Side-chain replacements in a minibinder against a bacterial histidine kinase

Target, a bacterial histidine kinase (possibly one domain of it): MKVEISIDKKYSNPKVVIYCDEYTSDIQNVYEKILSSTTKKILAIKDDKTYLLDFDEIVRAYSLDKKVFVSTMKDTYEIRERIYELEEKLSLEKFIRISRSEIINLDYIEKLDLSFIGTISVELKNGEYSYVSRRKIKTFKTLLGL

Starting binder: DPDEELMEELLVIILGLLDFIDMLEEILDRYPGLSRGTRQRIRDLISELEEAVIRNGDAYIAARRRRERRQQ

Structure prediction before any mutation:
């Protein structure tokens, strides 16, 4: 593989382009290394289109029908990662795994409702709700500094 | 209001599902001698119940949005 760099003021938004005749495993490995070194993003799929989402856009991730989805303020996307793989990629500082099937972004919590016995209802800024089971309430409160 | 009634029913279902999930998690914690197959069956059931929580939560949101549109 030949690697070049071109520096010019017209390239105000740097980009990387891989020119290849086939998408081989070697090319995939290079592409993934470039992604991991530049930004904290995840590939997401909606309507057969692929998007790059910043981790900061993720409001909630959840598993349904053996698929994993992420919601943002605008849309819901499918991702290829399993919940545990996504958890490993996401920073522990602002993401919390509230169940085996669900992760929420603490920055997108709008309200907590503590009025129900046996759960905390978490309203997210995109209007979605998540529910924290009784076993997880203490851990959840500690992470929020409660 | 039919959406208000649905929202109340869905919360009861969600709370029951969460209680059941917690009971199954307690079994996994308290009985380390369970076979690998039995533990996996329990984890699979937990996952199904968590998905039911998610589906009922989505239905709750949909009902809430319909009610809000009617009140506007």
């Amino acid at each position: 593989m030949k690697v070049e760099i071109s520096i010019d003021k017209k390239y105000s938004n740097p980009k990387v382009v891989i020119y290849c005749d086939e998408y081989t495993s070697d090319i995939q490995n290079v592409y993934e290394k470039i992604l991991s070194s530049t930004t904290k993003k995840i590939l997401a799929i909606k309507d057969d289109k692929t998007y790059l989402l910043d981790f900061d856009e993720i409001v909630r991730a959840y598993s349904l029908d053996k698929k994993v989805f992420v919601s943002t303020m605008k849309d819901t996307y499918e991702i290829r990662e399993r919940i545990y793989e996504l958890e490993e990629k996401l920073s522990l500082e602002k993401f919390i795994r509230i169940s085996r099937s669900e992760i929420i972004n603490l920055d997108y919590i709008e309200k907590l409702d503590l009025s129900f016995i046996g759960t905390i209802s978490v309203e997210l800024k995109n209007g979605e709700y998540s529910y924290v089971s009784r076993r997880k309430i203490k851990t959840f409160k500690t992470l929020l500094g409660l | 209001d039919p959406d208000e009634e649905l929202m109340e029913e869905l919360l009861v279902i969600i709370l029951g599902l969460l209680d059941f999930i917690d009971m199954l998690e307690e079994i996994l914690d308290r009985y380390p001698g369970l076979s690998r197959g039995t533990r996996q069956r329990i984890r699979d059931l937990i996952s199904e119940l968590e998905e039911a929580v998610i589906r009922n939560g989505d239905a709750y949101i949909a009902a809430r949005r319909r009610r809000e549109r009617r009140q506007q």

All structures and effects on binding below were computed with a structure prediction model, not measured.

1. The E50->L, R64->H variant was predicted to bind far worse than the template, meaning the best design so far, here the starting binder. On binder helix 2, E50 had hydrogen-bonded to the target's R100–S101 loop, while R64 had salt-bridged target E123 and hydrogen-bonded to target Y129. The variant could not be placed reliably. Losing those polar bonds was a plausible cause, but either replacement could have been responsible.

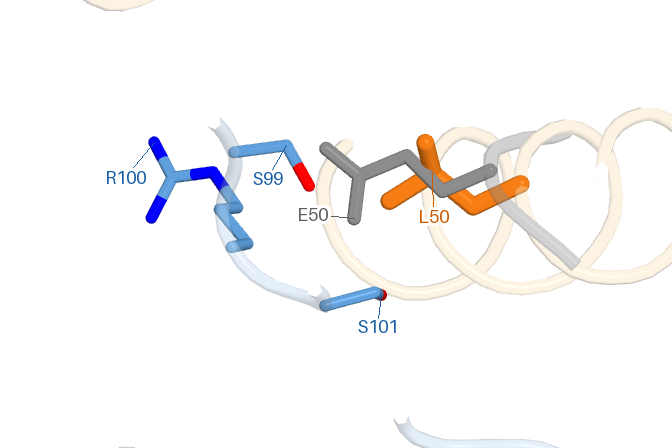
E50->L overlaid on the template's pose near target S99, R100 and S101, with the old side chain gray, the new one orange and target residues blue. Throughout, dashed lines are the polar contacts of just the one model drawn; the description keeps to bonds found in a majority of the models.

2. With L18->M and D22->N on helix 1, the binder was expected to associate far less readily than the template. L18 had rested against target Y131 and S133, and D22 had hydrogen-bonded to target S133 and the backbone of R134 and R135. Although both replacements looked conservative, no dependable pose emerged. A neutral amide may have accepted those bonds less well than a carboxylate.

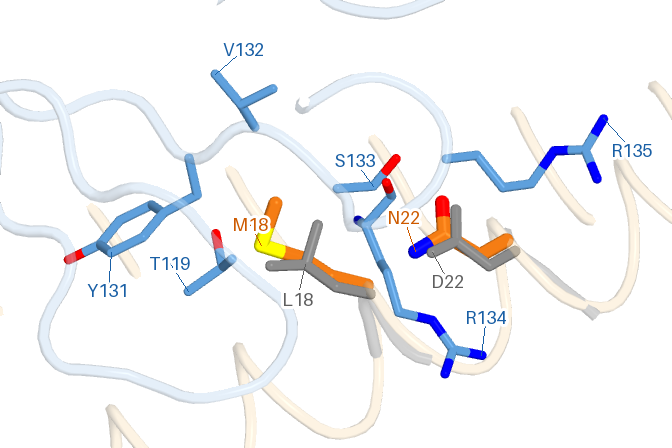
L18->M and D22->N overlaid on the template's pose near target Y131, S133, R134 and R135.

3. For E25->S with E26->Y, the predicted effect on binding was strongly unfavorable. E25 on helix 1 had formed a salt bridge with target R100 and lain against target R135, which binder E26 only grazed. The variant's placement was uncertain, but the missing acid at 25 seemed the likelier culprit.

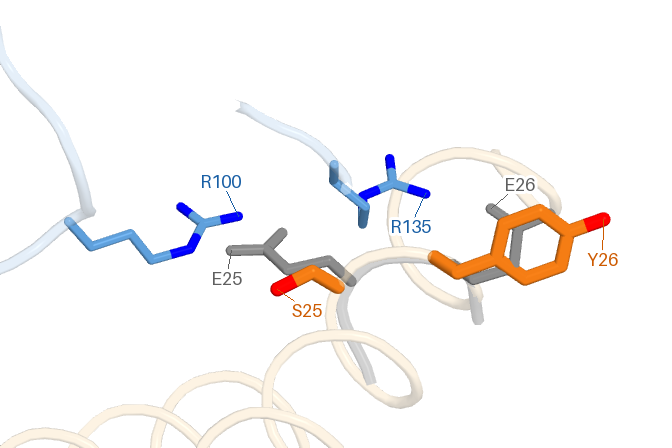
E25->S and E26->Y overlaid on the template's pose beside target R100 and R135.

4. Next to the template, the I61->D, R64->M variant was modelled as a far weaker binder. I61 on helix 2 had packed against target E128 and Y129, and methionine could not reproduce R64's salt bridge or hydrogen bond. Putting a charge at a packing position probably cost something too, though there was no trustworthy complex to inspect.

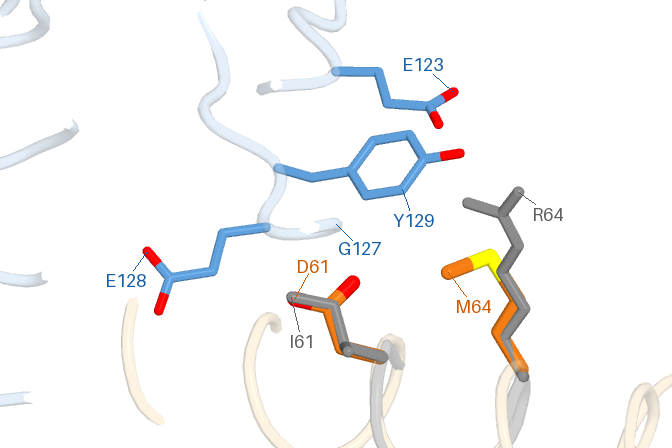
I61->D and R64->M overlaid on the template's pose near target E123, E128 and Y129.

5. The variant carrying L11->E and R55->Y was predicted to associate far more readily and became the template. Position 11 on helix 1 traded target F116 and Y131 for I117. On helix 2, Y55 made no lasting contact, whereas R55 had touched target L64 and salt-bridged D65. The whole binder shifted: its I14 and L15 also met target I117, and its D22 lost the hydrogen bond to target S133. The gain may have come from this reseating, since neither new side chain's contacts explained it.

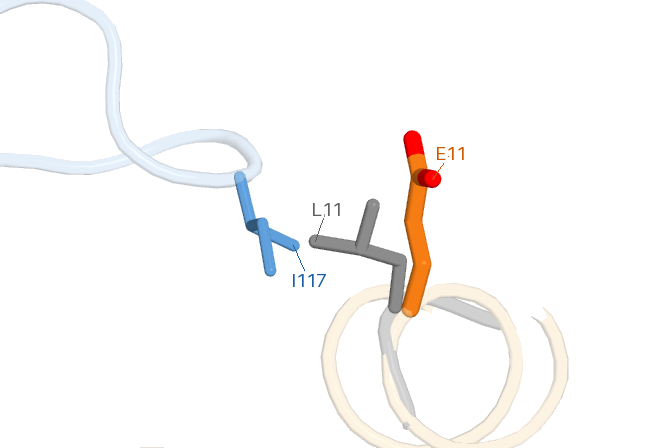
L11->E beside target I117, with the previous binder overlaid on the new pose.

6. The computed effect of R43->Y with E51->H was neutral, so the template stayed. On helix 2, Y43 leaned on target R100, removing a close pairing of positive charges. H51 likewise removed an acid near target D65 and hydrogen-bonded to the backbone of target S63 instead. Losses elsewhere, including binder R65's salt bridge to target E123, may have offset that relief.

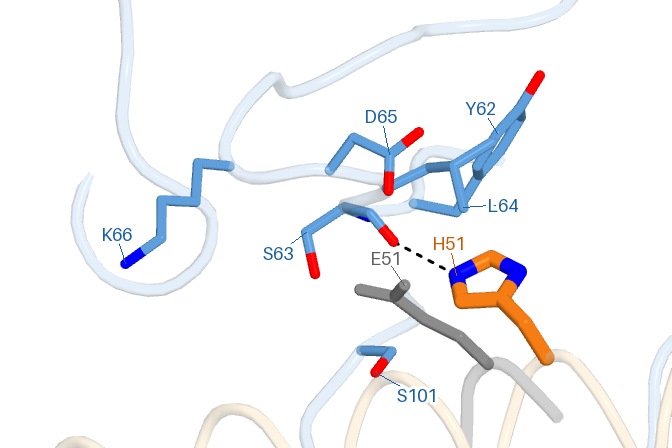
E51->H near target S63, L64 and D65.

7. The E50->W, E51->R variant was predicted to bind worse than the template. W50 lay against target S99, Y131, V132 and S133, but gave up the hydrogen bonds to the target's R100–S101 loop. R51 gained a salt bridge with target D65 while losing the bond to its backbone. The added bulk and charge pairing apparently did not make up for the lost bonds.

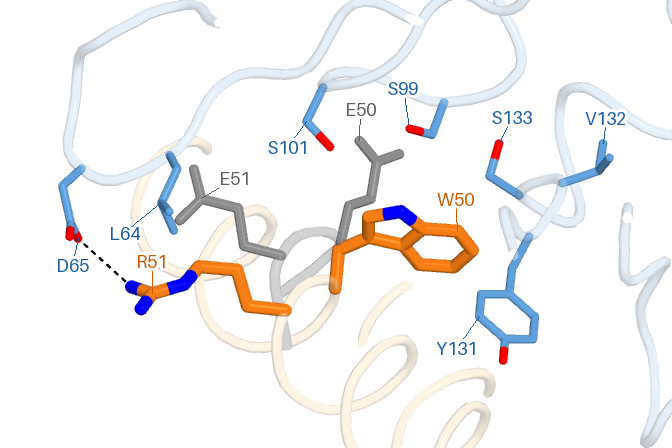
E50->W and E51->R among target L64, D65, S99, S101 and Y131.

8. With L18->Q, I54->H and R65->Q, the binder was expected to associate more readily, and all three entered the template. Where L18 had only packed, Q18 hydrogen-bonded to target R134 and the I117 backbone. H54 on helix 2 kept the contact with target Y131 and added hydrogen bonds to target R60 and the Y129 backbone. Q65 gave up arginine's bonds to target E123 and Y129. The new bonds at 18 and 54 plausibly outweighed that loss, though no replacement was tested alone.

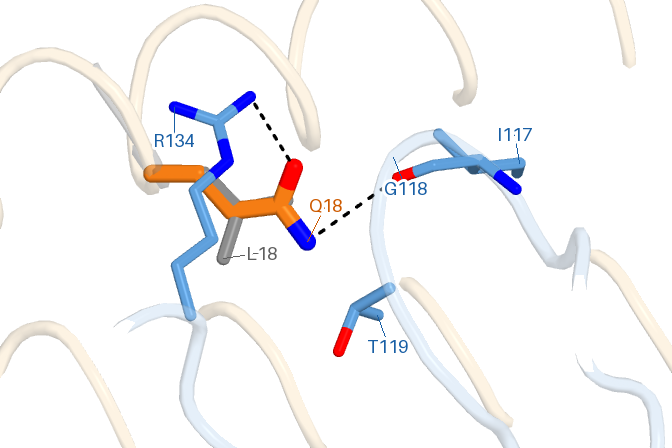
L18->Q near target I117, G118, T119 and R134.

9. For Q18->W with L28->Q, the prediction was unfavorable. W18 spread over target T119 and V132 through R134 but lacked glutamine's hydrogen bonds. Binder position 28 only brushed target R100 before and after, so the lost bonds at 18 were the more likely explanation.

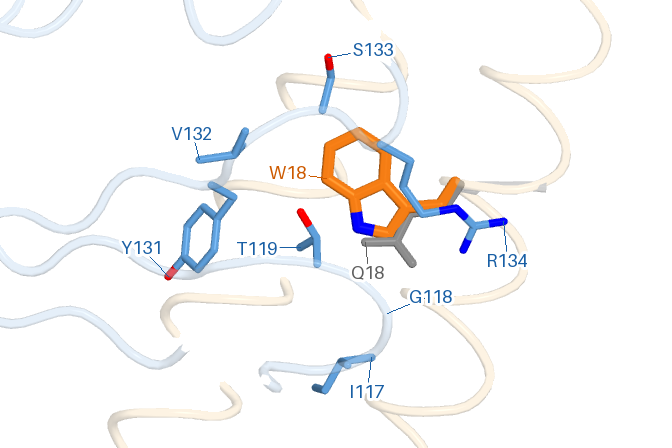
Q18->W among target I117, T119, V132, S133 and R134.

10. Compared with the template, the E50->Q, H54->F, D58->F variant had far weaker predicted binding. E50 had hydrogen-bonded to target S99 through S101, H54 to target R60 and Y129, and D58 to target Y131. Phenylalanine side chains offered no such bonds, and glutamine removed the charge at 50. With no reliable pose, the damage could not be apportioned.

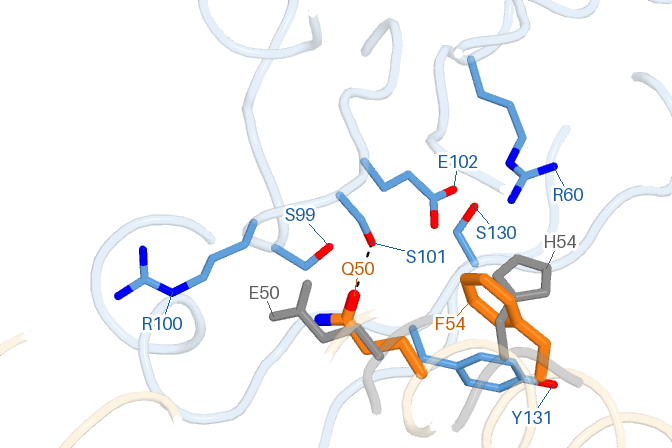
E50->Q and H54->F near target R60, S99, R100, S101 and Y131.

11. The M7->E, I13->L, G57->A variant was modelled as associating about as readily as the template, which was retained. Binder positions 7 and 13 had no persistent contact with the target in either form. G57 on helix 2 had made a backbone hydrogen bond to target Y131, whereas A57 nestled against target F116 and Y131, apparently an even trade.

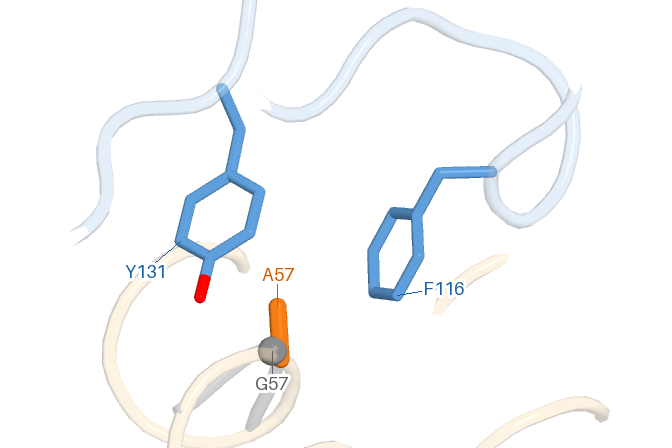
G57->A beside target F116 and Y131.

12. The computed effect of E50->K with E51->Q was strongly unfavorable. Both glutamates had hydrogen-bonded to the target backbone, E50 at R100 and S101 and E51 at D65. The variant found no convincing placement. Lysine probably suited the site poorly, being unable to accept hydrogen bonds and bringing positive charge toward target R100.

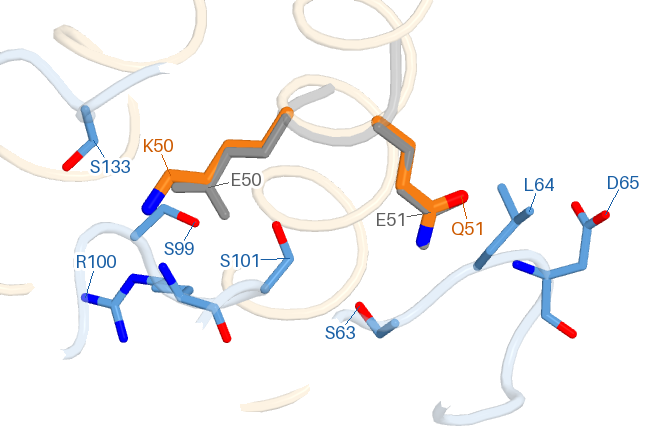
E50->K and E51->Q overlaid on the template's pose near target S63 through D65 and S99 through S101.

13. The I14->L, E50->D variant was predicted to bind about as well as the template and was not carried forward. L14 kept the contact with target I117 and added F116. The shorter D50 held on only to target S101, but binder S47 gained a hydrogen bond to that serine and binder V53 met target Y131. Keeping an acid at 50, with these compensations, seemed to suffice.

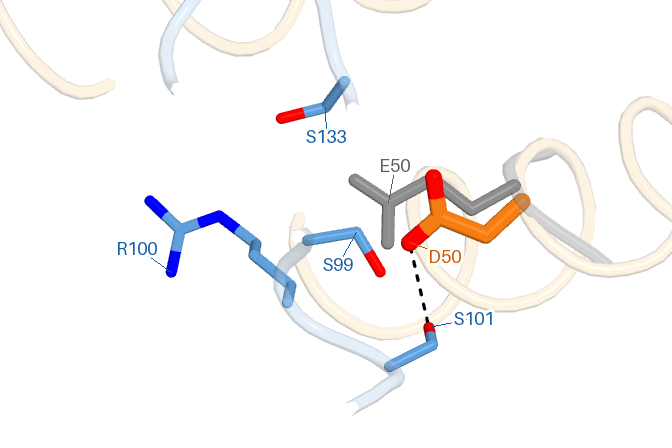
E50->D near target S99, R100, S101 and S133.

14. With L15->R and S47->I, the binder was expected to associate more readily and became the template. I47 on helix 2 packed against target R100, which serine had hardly reached, and binder E51 gained a hydrogen bond to target S63. R15 on helix 1 stayed on target I117 but brought its charge close to target R134. That made I47 the easier benefit to rationalize, though the two were not separated.

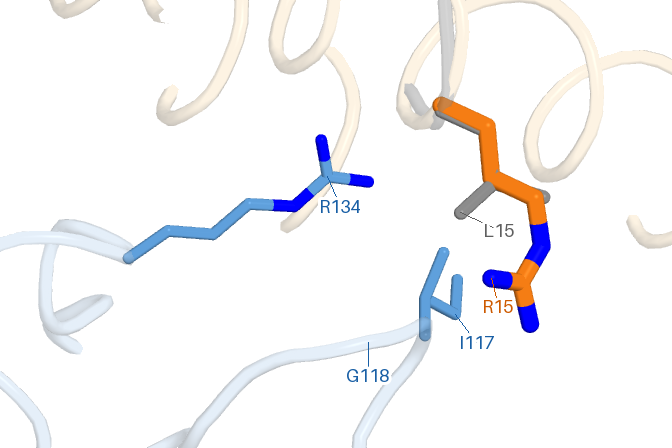
L15->R near target I117, G118 and R134.

15. For R15->L, I47->S and Q65->R, the predicted effect was unfavorable. Restoring these starting residues removed position 47's packing against target R100 and binder E51's bond to target S63. R65 hydrogen-bonded to target Y129, as Q65 by then did, and also lay against it. The result supported the value of R15 and I47 as a pair.

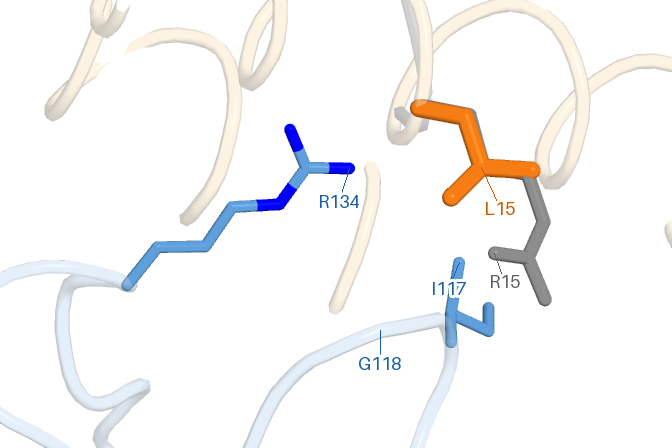
R15->L near target I117, G118 and R134.

16. Next to the template, the E25->K, I61->T variant was predicted to bind far worse. E25 had paired with target R100, and I61 had sat against target F116, Y129 and Y131. No reliable pose remained. Charge reversal beside arginines and a smaller, more polar residue on an aromatic patch were both credible causes.

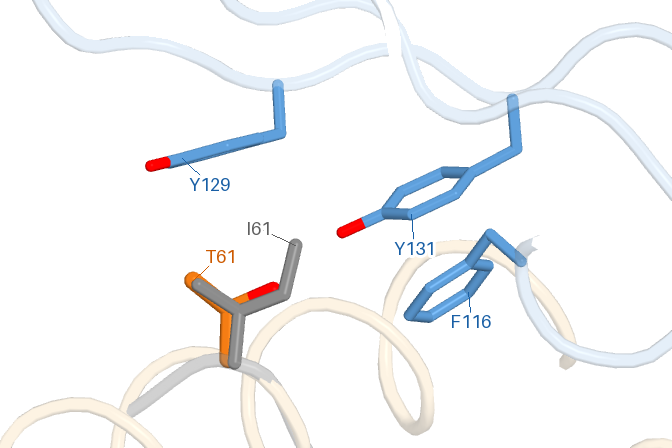
I61->T overlaid on the template's pose against target F116, Y129 and Y131.

17. The D29->E, H54->Y variant was modelled as associating less readily than the template. E29 on helix 1 preserved the salt bridge to target R135. Y54 still touched target Y131 but lost histidine's hydrogen bonds, which in this template went to target E102 and the Y129 backbone. Binder E51 also lost its bond to target S63. An aromatic ring alone appeared insufficient at 54.

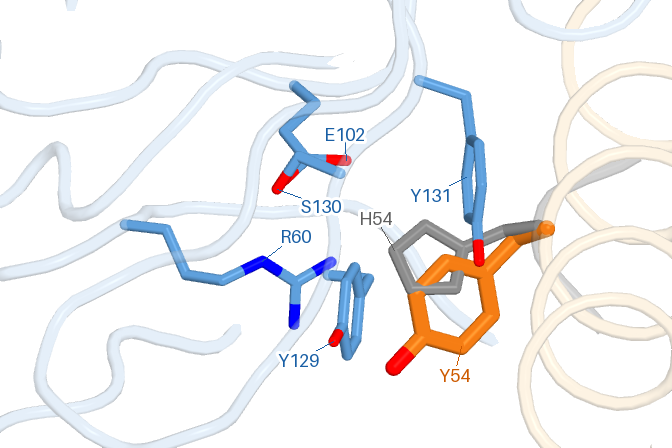
H54->Y among target R60, E102, Y129 and Y131.

18. The computed effect of R43->I with Q65->N was neutral, leaving the template unchanged. I43 kept the contact with target R100 without the like charge, while the shorter N65 lost the hydrogen bond to target Y129. The effects may have cancelled, or both may have been small.

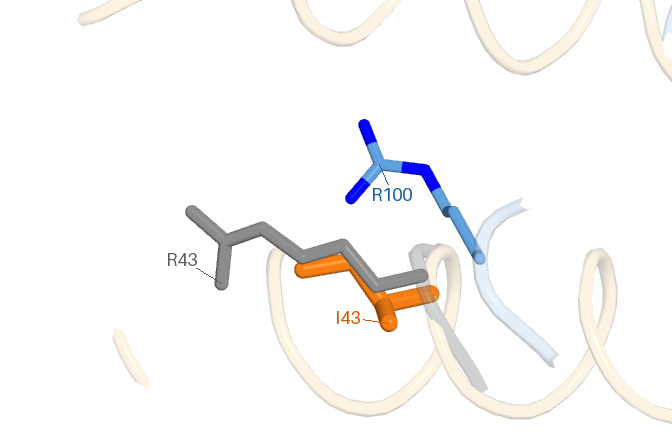
R43->I beside target R100.

The best design overall was variant 14, predicted to bind far better than the start and carrying L11->E, L15->R, L18->Q, S47->I, I54->H, R55->Y and R65->Q: DPDEELMEELEVIIRGLQDFIDMLEEILDRYPGLSRGTRQRIRDLIIELEEAVHYNGDAYIAARQRRERRQQ

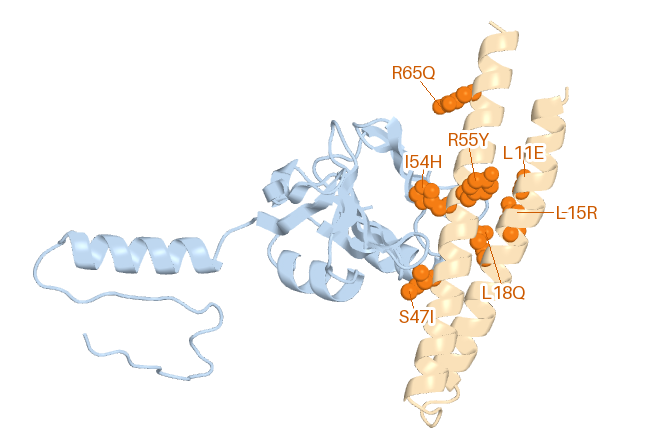
The final complex, with the target pale blue, the binder pale orange and side chains that differ from the start as orange spheres.

Because replacements always came in groups, the preferences at single positions remained inferences. On binder helix 2, the predictions favored an acid at 50 to hydrogen-bond with the target around S101, and histidine at 54 to combine packing against target Y131 with polar bonds. They also favored hydrophobic side chains at 47, against target R100, and at 61, against target F116, Y129 and Y131.

On helix 1, they favored E11, I14 and R15 gathered around target I117, and a hydrogen-bonding glutamine at 18. Acids at binder positions 19, 22, 25 and 29 complemented target R100, R134 and R135.

The predictions argued against removing the acids at 22, 25 or 50, making 61 polar, or exchanging the hydrogen bonds at 18 and 54 for larger aromatic rings. Both variants that replaced binder R64 also fared badly. Positions 7, 13 and 43 appeared tolerant, and variants that relieved like-charge pairings brought no predicted gain.